The target is cystatin-B from Clupeocephala: MLCGGTSQAKEADQEIQQLCDSMKPHAEQKAGKTYDVFTARSYKTQVVAGTNYFIKVHVGGDDHVHLRVHKQLPCNGGETSLSAMQQSKTHHDPIEFF

The starting antibody Fv, with heavy and light chains each numbered sequentially, is: VH: QVQLVQSGAEVKKPGSSVKVSCKASGGIFGDLLLSWVRQAPGQGLEWMGSIIPALGTANYAQKFQGRVTITADESTSTAYMELSSLRSEDTAVYYCAREGLLNTYHWGQGTLVTVSS VL: DIQMTQSPSSVSASVGDRVTITCRASQGIGNIFNWYQQKPGKAPKLLIYAASSLQSGVPSRFSGSGSGTDFTLTISSLQPEDFATYYCQQPRSGWTFGQGTKVEIK

Every structure and change in binding here is a prediction model's plausible guess, not a measurement.

In the model, do heavy Asp31Glu and Leu101Ile tighten or loosen the complex? The aspartate touches target Thr45 and Thr51; the leucine meets target Glu15, Leu19, Tyr53 and Lys71. The edits tighten the modelled complex, and this mutant becomes the parent sequence. Isoleucine keeps the leucine's contacts, while glutamate adds a salt bridge to target Lys10, which may help.

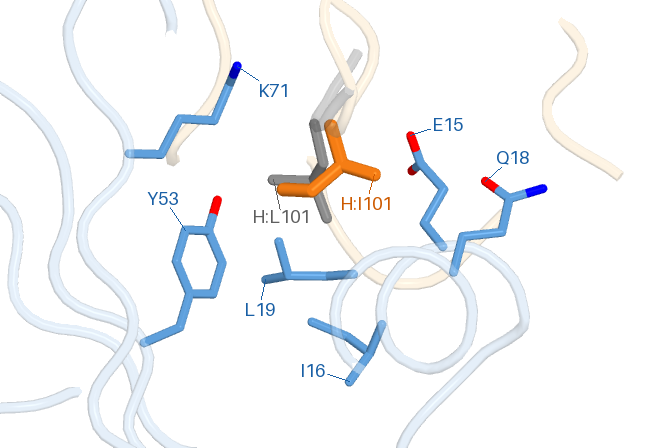
Heavy Leu101Ile is shown near target Glu15, Leu19 and Tyr53, with the old side chain gray, the new orange and the target blue. Each close-up shows one of several predicted models, with close polar atoms joined by dashes; the discussion ignores those that don't recur across predictions.

What do heavy Leu33Ile, against target Pro74, and heavy Asn103Asp, grazing target Lys71 and Gly77 through Glu79, do to binding? They impair predicted binding. Target Pro74 stays covered, but light-chain contacts with target Cys75 disappear. Perhaps the new acid sits poorly near target Glu79.

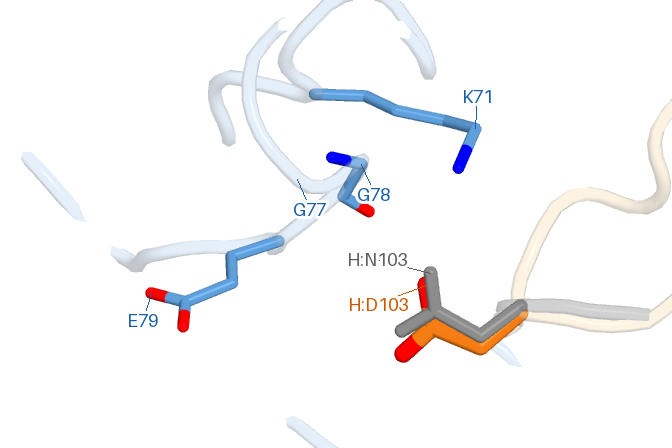
Heavy Asn103Asp appears beside target Lys71 and Glu79.

Heavy Leu55 touches target Val47, heavy His106 brushes target Glu15, and light Arg92 hydrogen-bonds to target Cys75's backbone. Would heavy Leu55Ser and His106Phe with light Arg92Lys be expected to hold the target more firmly? Yes, the model predicts, and all three join the parent sequence. The contacts don't explain why: that packing and hydrogen bond vanish, and phenylalanine remains peripheral.

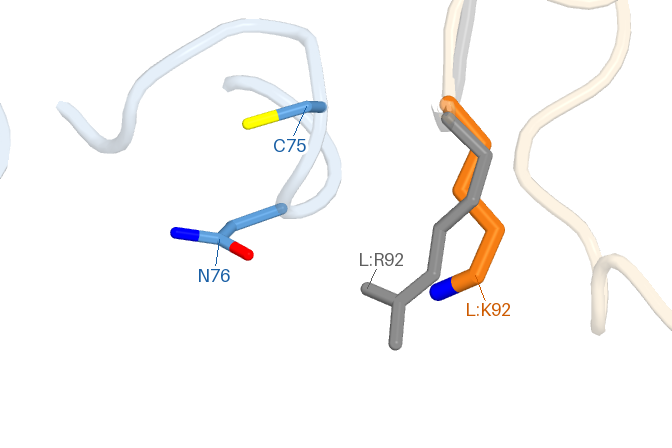
Light Arg92Lys appears with target Cys75 and Asn76.

Is the target predicted to be bound less tightly after heavy Glu99Ile and light Ile32Val? The glutamate salt-bridges target Lys71 and touches Pro74; the isoleucine meets target Asn76. Yes, far less tightly, by prediction. Valine makes only glancing contacts, and heavy Ile99 keeps target Pro74 but cannot pair with the lysine's charge, probably the larger cost.

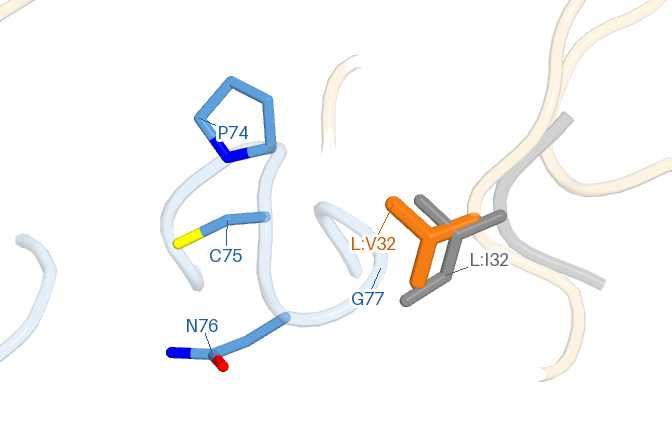
Light Ile32Val faces target Pro74 through Gly77.

Heavy Glu31 contacts target Lys10, Thr45 and Thr51, while light Lys92 skims target Cys75. Do the reversions heavy Glu31Asp and light Lys92Arg tighten or loosen the modelled complex? They loosen it. Aspartate still pairs with target Lys10 but loses Thr51, so glutamate's extra length may matter for packing.

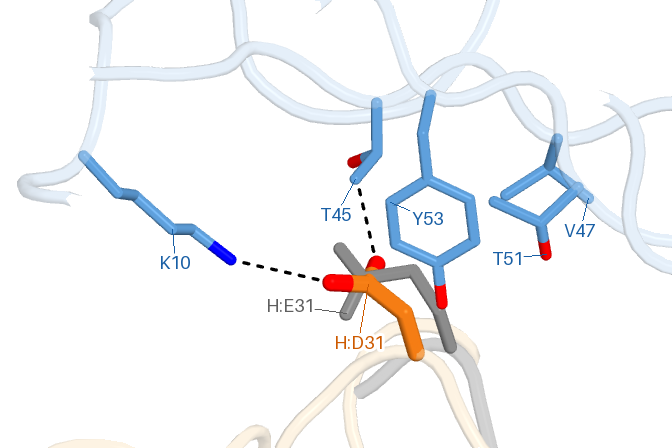
Heavy Glu31Asp appears with target Lys10, Thr45 and Thr51.

How does binding respond to heavy Ala54Gly, Arg98Ser and Glu99Lys? The alanine grazes target Val47; the arginine and glutamate form salt bridges with target Glu15 and Lys71, respectively. Predicted binding suffers greatly, and no reliable arrangement emerges. Removing both charge pairs and setting lysine against lysine is a likely cause.

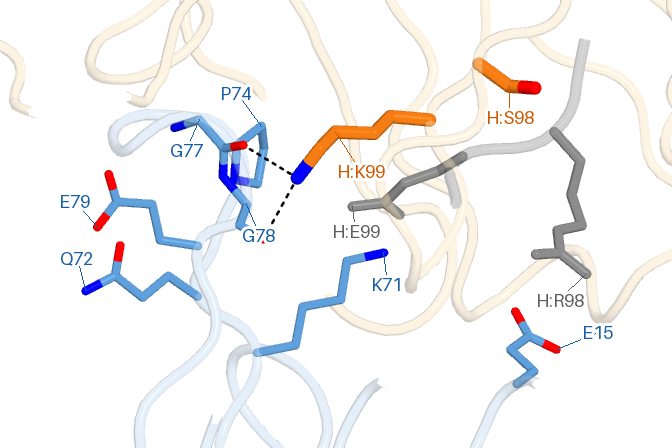
Heavy Glu99Lys and Arg98Ser appear with target Glu15 and Lys71.

Heavy Ile28 rests on target Glu15 and Ile16, and heavy Phe106 hardly reaches that glutamate. Would heavy Ile28Asn and Phe106His give a firmer predicted hold? No, the computed hold is weaker. Asparagine hydrogen-bonds to target Tyr43, which may not repay the lost nonpolar packing.

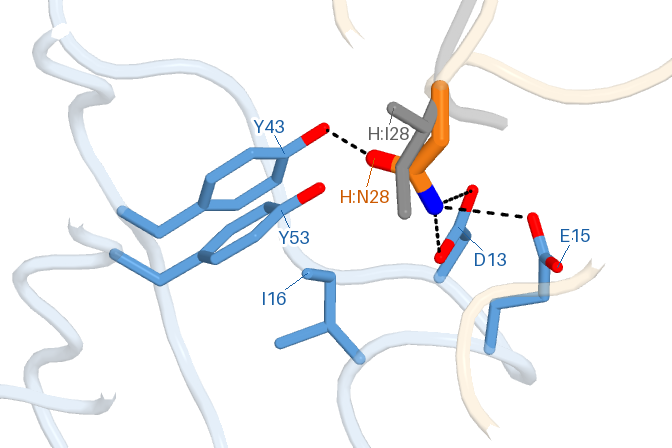
Heavy Ile28Asn appears among target Glu15, Ile16 and Tyr43.

Will modelled binding be less tight after heavy Glu31Leu and Arg98Asn, which replace the partners of target Lys10 and Glu15? Yes, it is predicted to be. Leucine retains only target Thr45, and asparagine finds no lasting partner. The two missing salt bridges plausibly account for this.

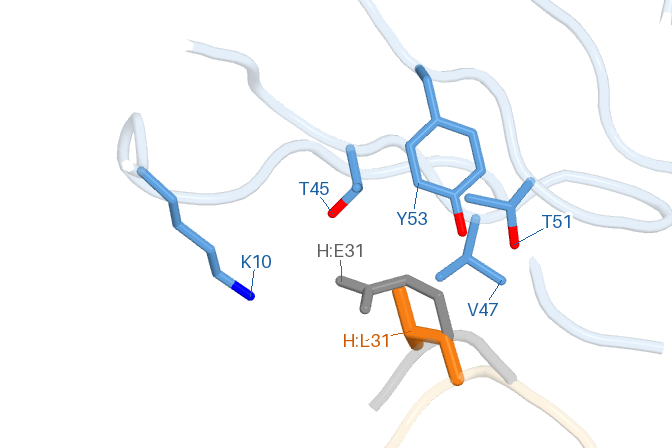
Heavy Glu31Leu is drawn with target Lys10 and Thr45.

Beside heavy Glu31 and its salt bridge, heavy Leu32 leans on target Lys71. Do heavy Glu31Thr and Leu32Asp tighten or loosen the modelled complex? They loosen it greatly, leaving the binder's placement uncertain. An acid near lysine sounds attractive, but this spot may need nonpolar packing.

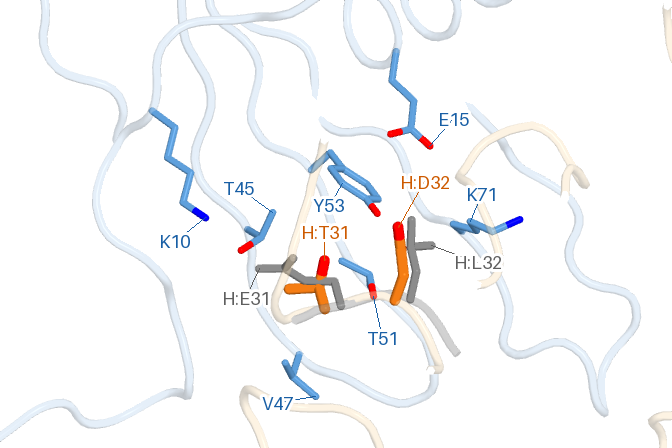
Heavy Glu31Thr and Leu32Asp appear with target Lys10, Thr45 and Lys71.

What follows from heavy Leu32Phe, against target Lys71, and heavy Gly100Ala, where glycine just brushes target Glu15 and Lys71? Predicted binding falls sharply. Phenylalanine adds target Tyr53, but heavy Val2, Gly27 and Ile28 lose contacts, suggesting that added bulk displaces neighbours.

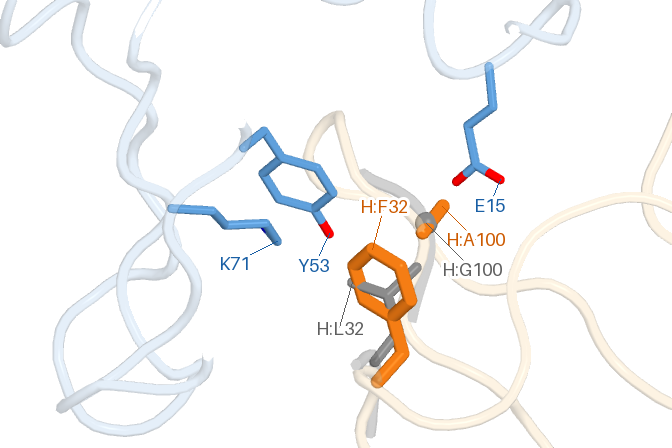
Heavy Leu32Phe and Gly100Ala appear with target Glu15, Tyr53 and Lys71.

Would heavy Gly100Leu and light Lys92Ile be expected to grip more firmly, given that the glycine only skims target Glu15 and Lys71, and the lysine target Cys75? No, far less firmly in the model. Isoleucine now packs against that cysteine, but leucine gains nothing. The heavy loop may depend on glycine's backbone freedom.

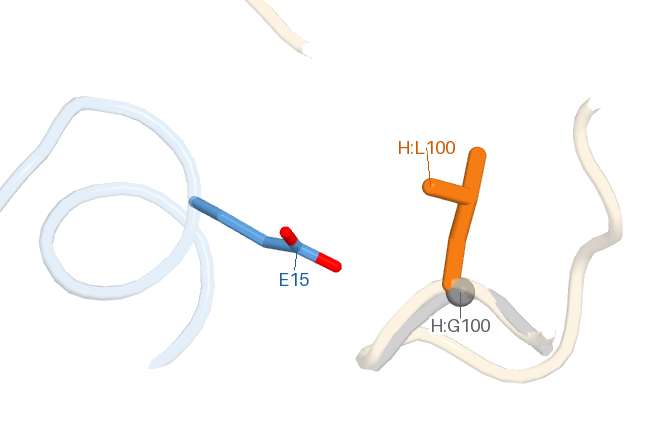
Heavy Gly100Leu is drawn beside target Glu15.

Heavy Ile28 covers target Glu15 and Ile16, and heavy Leu102 covers target Gln18 and Leu19. Will heavy Ile28Asn and Leu102Tyr weaken the computed hold? Yes, the predicted loss is large. Asparagine again finds target Tyr43, and tyrosine shifts to target Ser22. Both surrender their original packing on the helix, the probable cost.

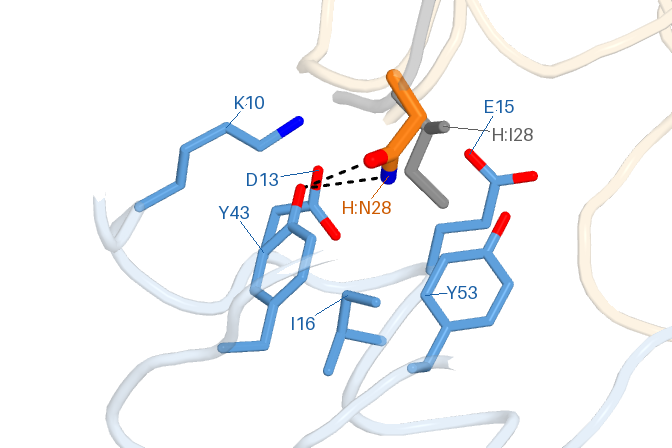
Heavy Ile28Asn appears with target Asp13, Ile16 and Tyr43.

Do heavy Ile28Trp and Gly100Arg, replacing that helix-packing isoleucine and the lightly touching glycine, tighten or loosen the modelled complex? They loosen it. Arginine hydrogen-bonds to target Gln18, but tryptophan merely grazes target Lys10, leaving heavy Phe29 to cover target Glu15 and Ile16. Perhaps the large ring forces a rearrangement.

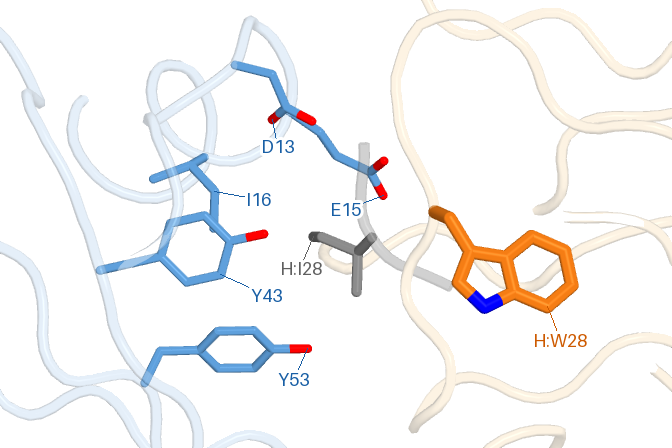
Heavy Ile28Trp is drawn with target Glu15 and Ile16.

What do heavy Ala54Ile and Phe106Asn do, where the old residues scarcely reach target Val47 and Glu15, respectively? They leave predicted binding about unchanged, and the parent sequence stays. Isoleucine settles against the valine and asparagine has no stable contact; gains and losses elsewhere may cancel.

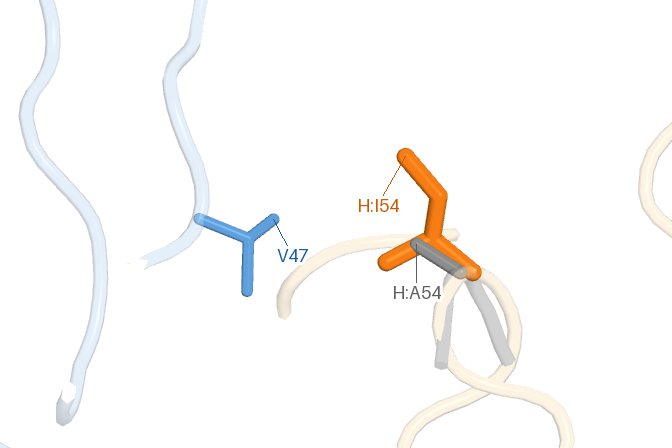
Heavy Ala54Ile appears beside target Val47.

Heavy Gly27 makes a backbone hydrogen bond to target Asp13, and light Pro91 brushes target Pro74 and Cys75. Would heavy Gly27Ser and light Pro91Asn make the modelled hold firmer? Yes, by prediction, and both enter the parent sequence. Serine keeps that bond and adds others to target Asp13, Tyr43 and the Glu11 backbone. Asparagine stays peripheral, so the new hydroxyl is a plausible contributor, though neither edit is tested alone.

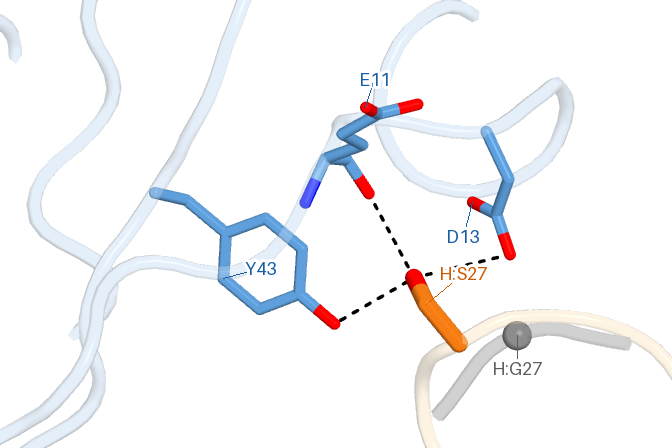
Heavy Gly27Ser appears among target Glu11, Asp13 and Tyr43.

Is the target expected to be held less tightly after heavy Ile52Val and Gly100Asp with light Ile32Trp? The old heavy residues graze target Leu73, Glu15 and Lys71, while the light isoleucine rests on target Cys75. Yes, much less tightly in the model, which cannot place the binder reliably. Loop strain or crowding could be responsible.

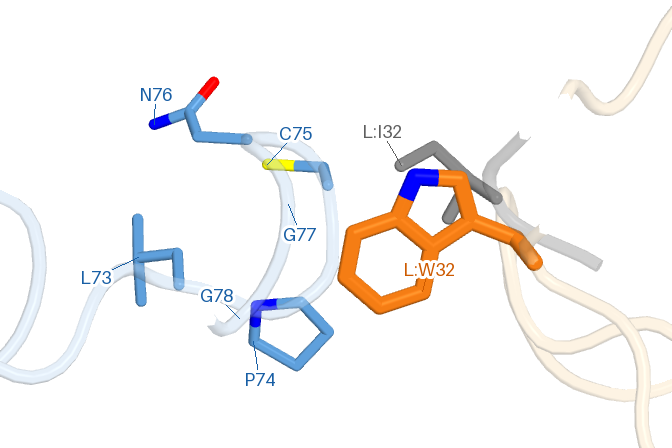
Light Ile32Trp is drawn with target Leu73 through Gly78.

Do heavy Leu32Met, Arg98Tyr and Tyr105Asn tighten or loosen the modelled complex? The old residues respectively touch target Lys71, salt-bridge Glu15 and skim Pro74. The predicted complex loosens greatly, with no trustworthy geometry to inspect. Losing the arginine's charge pair again is one suspect.

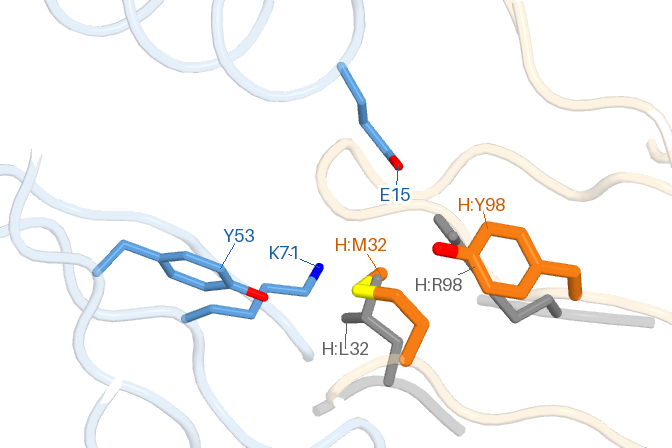
Heavy Leu32Met and Arg98Tyr appear with target Glu15, Tyr53 and Lys71.

The best design, predicted to bind far better than the start, carries heavy Gly27Ser, Asp31Glu, Leu55Ser, Leu101Ile and His106Phe with light Pro91Asn and Arg92Lys: VH: QVQLVQSGAEVKKPGSSVKVSCKASGSIFGELLLSWVRQAPGQGLEWMGSIIPASGTANYAQKFQGRVTITADESTSTAYMELSSLRSEDTAVYYCAREGILNTYFWGQGTLVTVSS VL: DIQMTQSPSSVSASVGDRVTITCRASQGIGNIFNWYQQKPGKAPKLLIYAASSLQSGVPSRFSGSGSGTDFTLTISSLQPEDFATYYCQQNKSGWTFGQGTKVEIK

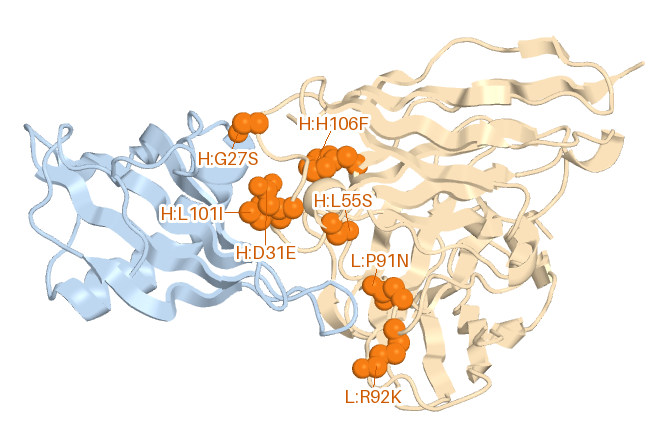
The whole final complex shows the target pale blue, the binder pale orange and the changed side chains as orange spheres.

So what does this target want? The predictions favor complementary charges: heavy Glu31, Arg98 and Glu99 opposite target Lys10, Glu15 and Lys71. They favor aliphatic side chains at heavy 28, 101 and 102 along the target helix, at heavy 32 against target Lys71, and at heavy 33 and light 32 against target Pro74 and Cys75. A small hydroxyl suits heavy 27, and glycine suits heavy 100.

They disfavor breaking those salt bridges, replacing that glycine, or putting polar or aromatic residues at heavy 28 and 32, even when a new contact appears. Because every mutant combines edits, each single-position preference remains an inference.